# Nanobody design against a DUF1064 domain-containing protein

Target, a DUF1064 domain-containing protein: MKRSKYGNVPTIGADGVRFASKAEAKRDAELLLLGRANKIHGIQRQPKFDLRVNGRLICRYVGDWSYRDGPAREHNSPLVVEDCKGVQTPAFKIKWALAKALYPAIEWRLTAAGGGYRVAA

Starting nanobody (VHH), numbered sequentially like the target: QVQLQESGGGLVQAGGSLRLSCAASGTLSDFFSVGWYRQAPGKERELVAGIIIGGSTNYADSVKSRFTISRDNAKNTVYLQMNSLKPEDTAVYYCAADSLRIKSKRYWGQGTQVTVSS

Co-folded model of the target and the binder:
């Protein structure tokens, strides 16, 4: 595999899904393990958001994952959208800020390269 | 108050089909996601299929290619088309919707029984 200029190496995950980087593949595997342990549920890859203001489409944002942060038996649990980003381009920063403003009930998480998570301000 | 009402459950022979409906009292645009969950006797509730804003869908591995989730925004209804049904699909099926307005809030329907006989 050839690396991108930002050090991303396309990677095939354990279930055969193709990822843009090793960090994304590692995080996906971690999320799948959490799902099997019933710590999270409803994992979706590449959730797509049409970011609209007053009905007008401004741009589209695609996250890396969405999930509920809790077991499926729970009546209520945080709704999470997570992005695994090594480099935050100006376009990404604008889209991320707009998404957070439009959907404040979602818990928006940036996961650093190498795993783990942190709450983005 | 948001209310979700499931319908379309029943008894069906293995290999058959059913279509479940989840009608919402409010507008579907008030939800990030709507999903179908199921719980068989003695088992934990599990996610079967979900659809989120933007139209992306997800499915449990056990139902992929056999079940299809869809929505009709004009009718404020989400559907689960269940094909090639197996006895292990027997469960109470619940509709749940995730609020865009209230953090961590999920609304649940009362459930509809699906029974698949061999």

All structures and binding outcomes here come from computation, not from experiment.

Variant 1. The substitutions I52L, I102L and R106Q left predicted affinity essentially unchanged. In CDR2, Ile52 had rested against target Gln44 and Pro47, which Leu52 only grazed, while CDR3 position 102 stayed peripheral. Gln106 gave up Arg106's hydrogen bond to target His41, but bonded to the backbone of target Asn76 and removed a positive charge from beside target Arg68. These effects may have cancelled, and the starting design remained the parent sequence.

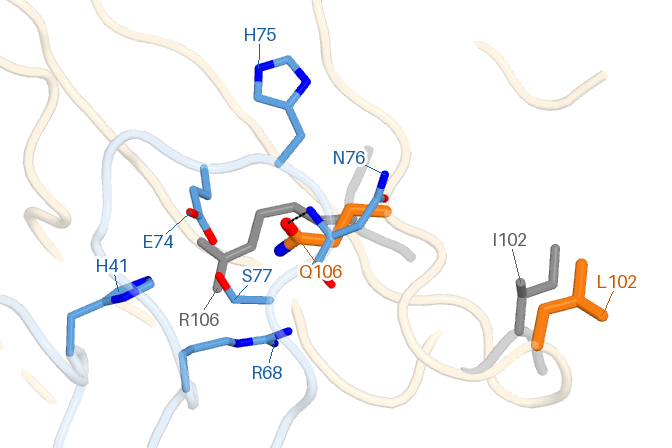
R106Q and I102L with target His41, Arg68 and Asn76, showing old side chains in gray, new ones in orange and target residues in blue. Here and below, any dashes link polar atoms that lie close in one sampled model; the discussion ignores those that don't recur across predictions.

Variant 2. I52H alone was expected to reduce affinity. Ile52 had lain against target Gln44 and Pro47, whereas the histidine variant could not be placed reliably on the target. Since leucine had been tolerated, this site may suit an aliphatic side chain better than a flat, polar ring.

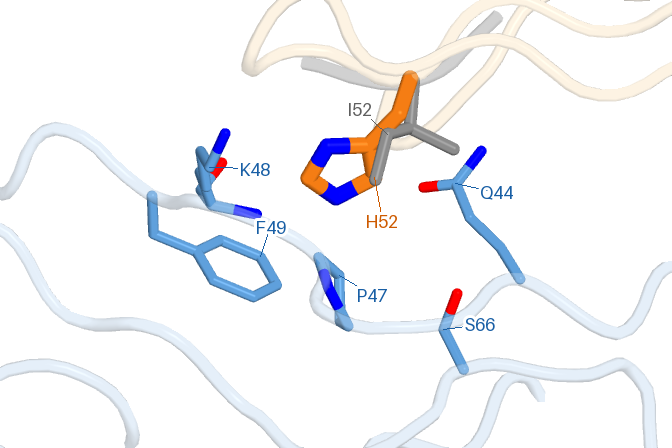
I52H with target Gln44, Pro47 and Phe49.

Variant 3. Combining G54N with L100K gave a predicted loss, and the binding mode became uncertain. Gly54 in CDR2 had skimmed target Lys48, and Leu100 in CDR3 had leaned on target Tyr103. Asparagine restricts the backbone more than glycine does, and lysine puts a charge where a hydrophobic contact had been, so either could have been responsible.

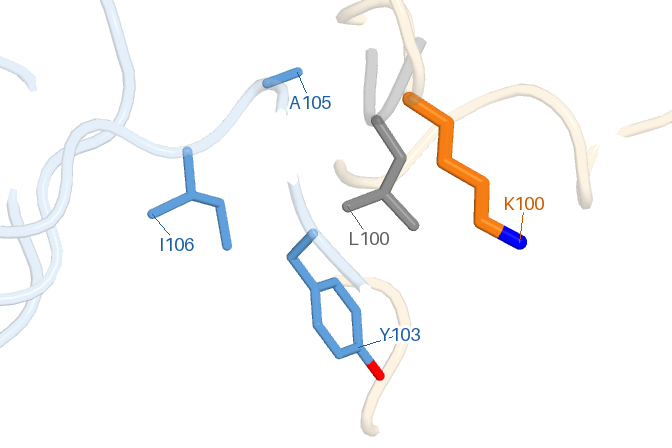
L100K with target Tyr103, Ala105 and Ile106.

Variant 4. The calculation strongly disfavored S56T together with D98W. Asp98 in CDR3 had formed a salt bridge with target Arg68, while Ser56 in CDR2 had only brushed target Gln44 and Gln46 through Lys48. No dependable complex emerged. Exchanging the carboxylate for a bulky, neutral indole seemed the likelier cause, although the threonine was not tested separately.

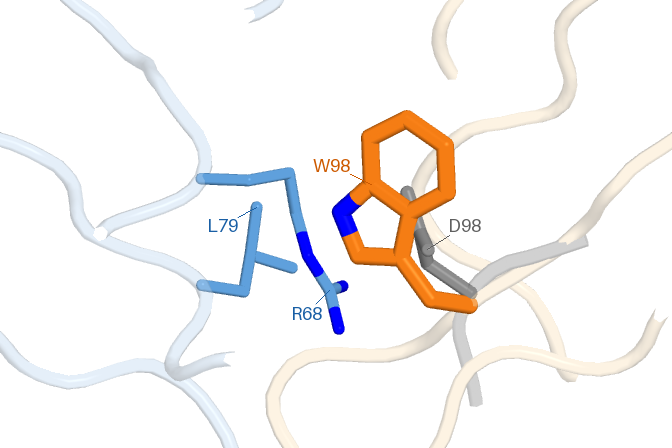
D98W with target Arg68 and Leu79, the variant overlaid on the parent's pose.

Variant 5. I53F with D98R produced a large predicted loss. Ile53 in CDR2 had sat against target Phe49 and Tyr103, and Asp98 had paired with target Arg68. The variant had no trustworthy orientation from which to read new contacts. Arg98 would replace an attraction with a repulsion, and the larger Phe53 might also have crowded its aromatic neighbors.

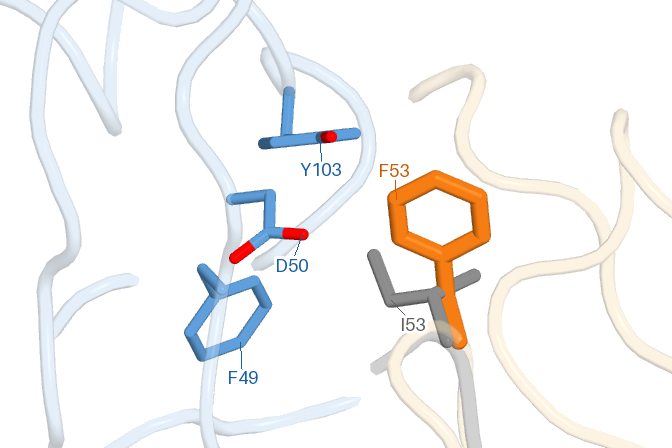
I53F with target Phe49, Asp50 and Tyr103, the variant overlaid on the parent's pose.

Variant 6. With I102Y and S104N, both in CDR3, expected affinity stayed about level. Tyr102, like the isoleucine, scarcely reached target Ala105, while Asn104 made firmer contact with target Pro78 than serine had. In CDR2, binder Ser56 and Thr57 gained hydrogen bonds as Ile52 and Asn58 lost interactions, which suggested a rearrangement without net benefit. The parent sequence was kept.

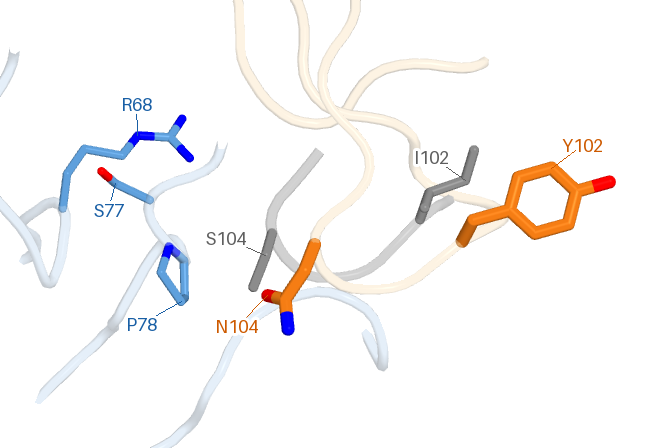
S104N and I102Y with target Arg68, Ser77 and Pro78.

Variant 7. The CDR2 pair I52P and G54Y was expected to reduce affinity sharply. Ile52 had contacted target Gln44 and Pro47, and Gly54 had lain at the edge of target Lys48, but the variant's placement was unresolved. Proline removes a backbone NH, and tyrosine adds bulk where there had been no side chain. Either might have distorted the loop.

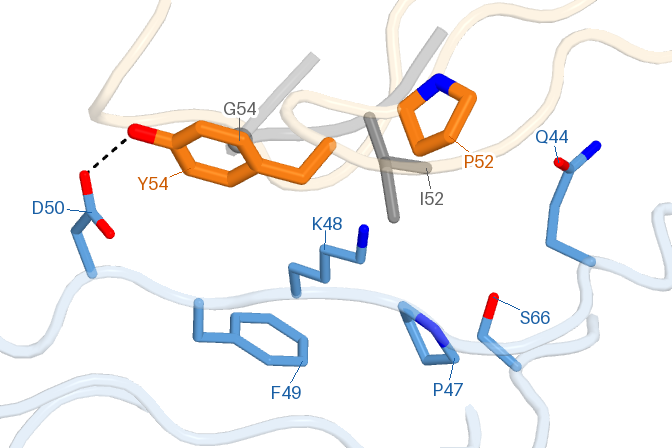
G54Y and I52P with target Pro47, Lys48, Phe49 and Asp50.

Variant 8. L100M was neutral in the calculation. Methionine met target Tyr103 just as leucine had, consistent with one hydrophobic side chain standing in for another. Elsewhere, contact with target Phe49 passed from binder Phe32 to Ile52, and some hydrogen bonds were exchanged. The substitution was not carried forward.

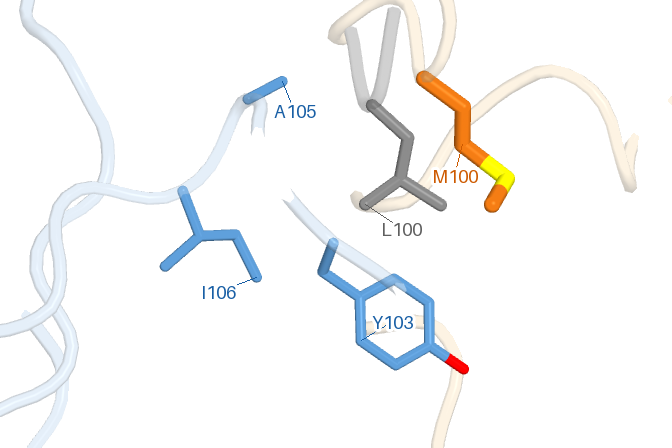
L100M with target Tyr103, Ala105 and Ile106.

Variant 9. F32M and S104H together yielded a predicted gain. In CDR1, Met32 kept Phe32's contacts with target Leu79 and Ile106, left Phe49 and Ser66, and reached Ala105, while binder Ile52 shifted onto target Phe49 and Leu79. Ser104 had been marginal, but His104 lay against target Pro78, hydrogen-bonded to Glu107 and used its backbone to bond with Asn76. An imidazole offers both a flat surface and polar atoms, which plausibly suited this spot, though neither substitution was isolated. This variant became the parent sequence.

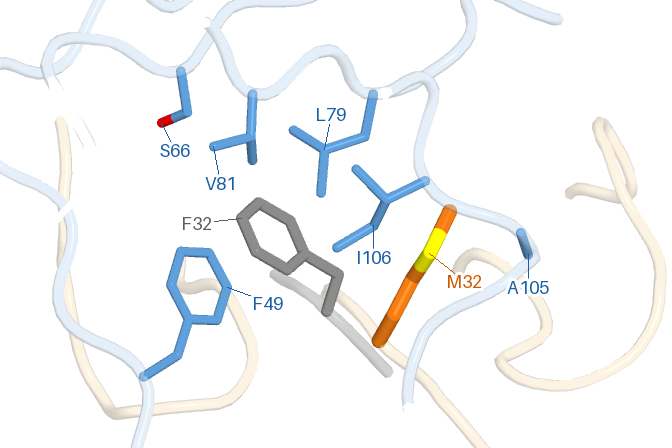
F32M with target Phe49, Leu79, Ala105 and Ile106.

Variant 10. A large predicted loss followed from M32F and S33F in CDR1. Phe32 touched the same target residues as Met32, namely Leu79, Ala105 and Ile106. Phe33 rested against target Arg68 but could not make the hydrogen bond that Ser33 had. Framework residues Tyr37, Arg45 and Leu47 also lost interactions with target Ala72, Arg73 and His41, respectively. These losses may have contributed, but did not clearly account for the size of the drop.

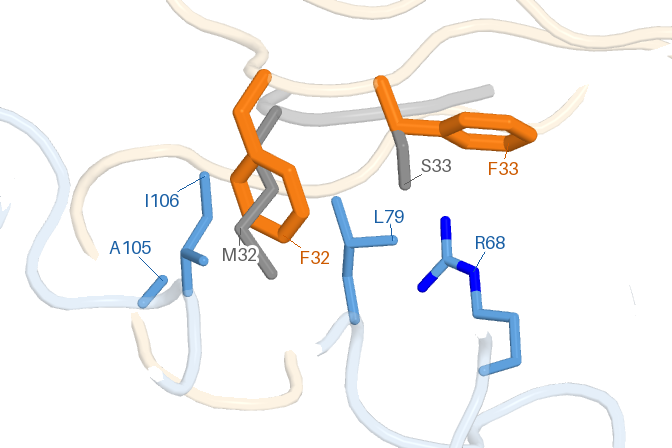
M32F and S33F with target Arg68, Leu79, Ala105 and Ile106.

Variant 11. The set M32F, S33Y and L100Y was expected to enhance affinity. Phe32 added target Tyr103 to the methionine's contacts, and Tyr33 replaced serine's hydrogen bond to target Arg68 with side-chain packing. Tyr100 lay against target Leu102 and Pro104, where leucine had met Tyr103. CDR2 also gained hydrogen bonds, from binder Ile53, Gly54 and Ser56 to target Tyr103, Asp50 and Gln44, respectively.

Only the hydroxyl at position 33 and the tyrosine at 100 distinguished this sequence from variant 10. Losing Ser33's hydrogen bond was therefore tolerable, and one or both tyrosines may have helped seat the loops. All three substitutions entered the parent sequence.

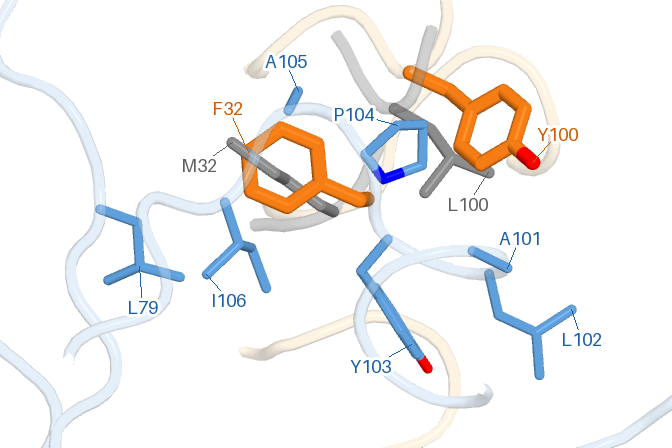
M32F and L100Y with target Leu79, Leu102, Tyr103 and Pro104.

Variant 12. The calculation favored D30R, a single charge reversal in CDR1. Neither aspartate nor arginine made a persistent contact with the target. Elsewhere, binder Arg106 settled against target Asn76, and framework Glu44 lost its salt bridge to target Arg73. The contacts did not explain the gain, although an indirect effect on the loop was possible. Arg30 was carried into the parent sequence.

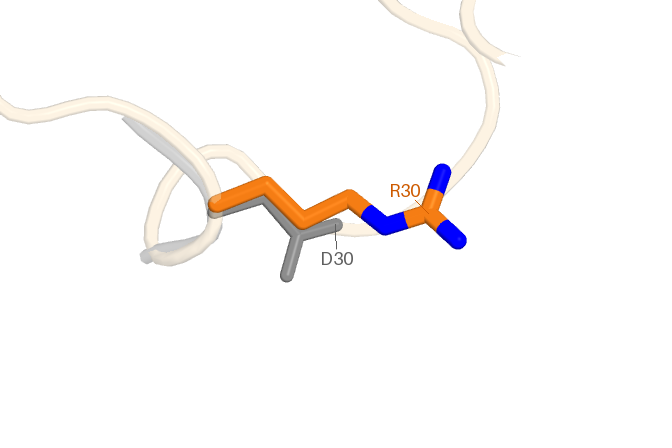
D30R, with no target residue near enough to be drawn.

Variant 13. Y33S, N58D and K103P were strongly disfavored by the calculation, which found no convincing bound arrangement. In the parent, Tyr33 had covered target Arg68 and Leu79, and Asn58 in CDR2 had adjoined target Gln44. Lys103 in CDR3 had lain along target Ala105 and formed a salt bridge with Glu107. The variant removed an aromatic surface, added a negative charge and replaced a salt-bridging residue with rigid proline, so the causes could not be separated.

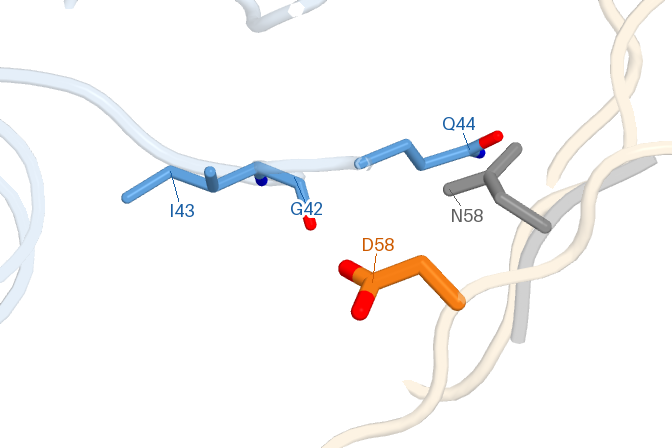
N58D with target Gly42, Ile43 and Gln44.

Variant 14. For D98E with K103N, the outcome was a predicted loss. Glu98 preserved the salt bridge to target Arg68, but the shorter, neutral Asn103 kept neither of lysine's interactions with target Ala105 and Glu107. Binder Ser56 also lost its hydrogen bond to target Gln44, and Tyr100 its bond to the backbone of target Leu102. The missing lysine was the more obvious explanation, although the longer acid could have shifted the loops.

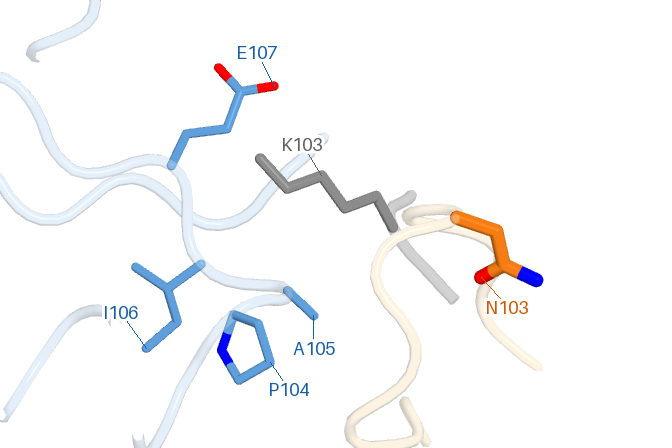
K103N with target Pro104, Ala105, Ile106 and Glu107.

Variant 15. T57H combined with D98W was expected to reduce affinity greatly. Thr57 in CDR2 had bonded through its backbone to target Gln44, and Asp98 had paired with target Arg68. No reliable complex was obtained. Histidine could in principle keep a backbone bond, whereas tryptophan cannot form the salt bridge. As in variants 4 and 5, a large loss accompanied removal of the acid, though always alongside another substitution.

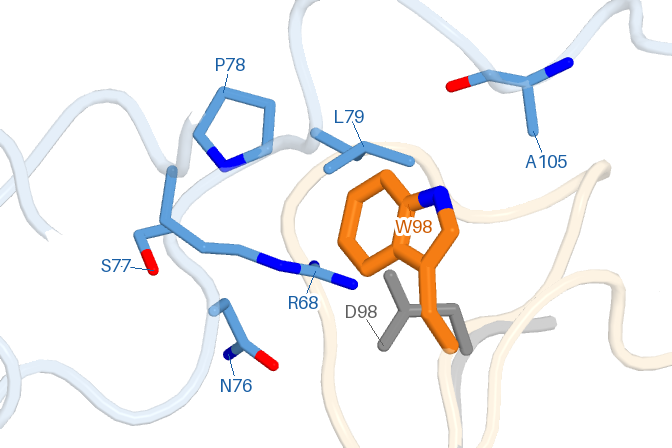
D98W with target Arg68, Asn76 and Leu79, the variant overlaid on the parent's pose.

Variant 16. F32Y and S56W brought a large predicted loss. Tyr32 retained target Ala105 and Ile106 but lost phenylalanine's contacts with Leu79 and Tyr103, perhaps because its hydroxyl fitted this hydrophobic patch poorly. Trp56 reached target Phe49 but gave up Ser56's hydrogen bonds to Gln44 and the Lys48 backbone. Binder Thr57 also lost its bond to target Gln44, suggesting that the bulky ring had displaced this part of CDR2.

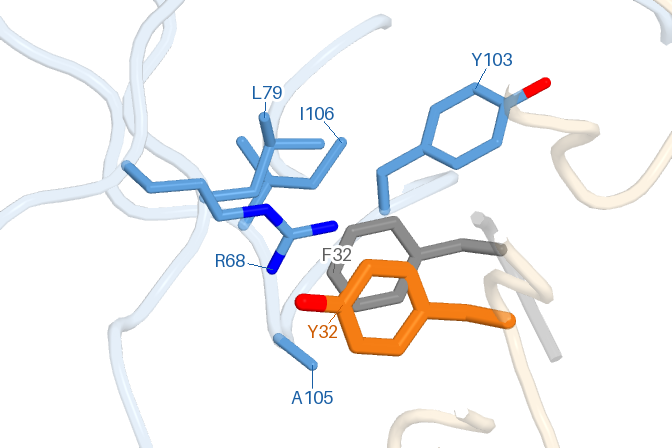
F32Y with target Leu79, Tyr103, Ala105 and Ile106.

The best design overall was variant 12, which carried D30R, S33Y, L100Y and S104H, with Phe32 restored. Its predicted affinity was far higher than that of the starting nanobody, and its interface was modelled with confidence.

Final sequence: QVQLQESGGGLVQAGGSLRLSCAASGTLSRFFYVGWYRQAPGKERELVAGIIIGGSTNYADSVKSRFTISRDNAKNTVYLQMNSLKPEDTAVYYCAADSYRIKHKRYWGQGTQVTVSS

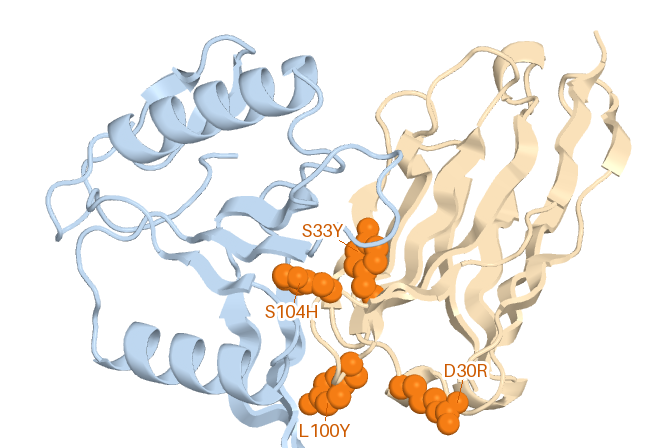
The final complex, with the target in pale blue, the nanobody in pale orange and side chains that differ from the start as orange spheres.

Against this target, the predictions favored complementary charges in CDR3: an acid at binder position 98 for target Arg68, and lysine at 103 for target Glu107. His104 also reached target Glu107 and Pro78. Hydrophobic contact came from Phe or Met at binder position 32, against target Leu79, Ala105 and Ile106. Tyrosines at 33 and 100, favored as part of one set, covered target Arg68 and Leu79, and Leu102 and Pro104, respectively.

In CDR2, the predictions favored an aliphatic residue at 52 and keeping the small Gly54 and Ser56, which hydrogen-bonded to the backbone of the target strand running from Lys48 to Asp50. Framework Tyr37 and Trp108 supported the interface at target His41 and His75. Arg30 was favored without a direct contact, and binder position 102 appeared tolerant.

The clearest changes to avoid, according to the calculations, were histidine at binder position 52 and loss of the acid at 98. Combinations that removed Lys103, enlarged Gly54 or Ser56, or placed proline at 52 were also disfavored, as were those with Tyr32, Phe33 or Lys100, although their individual effects remained unresolved.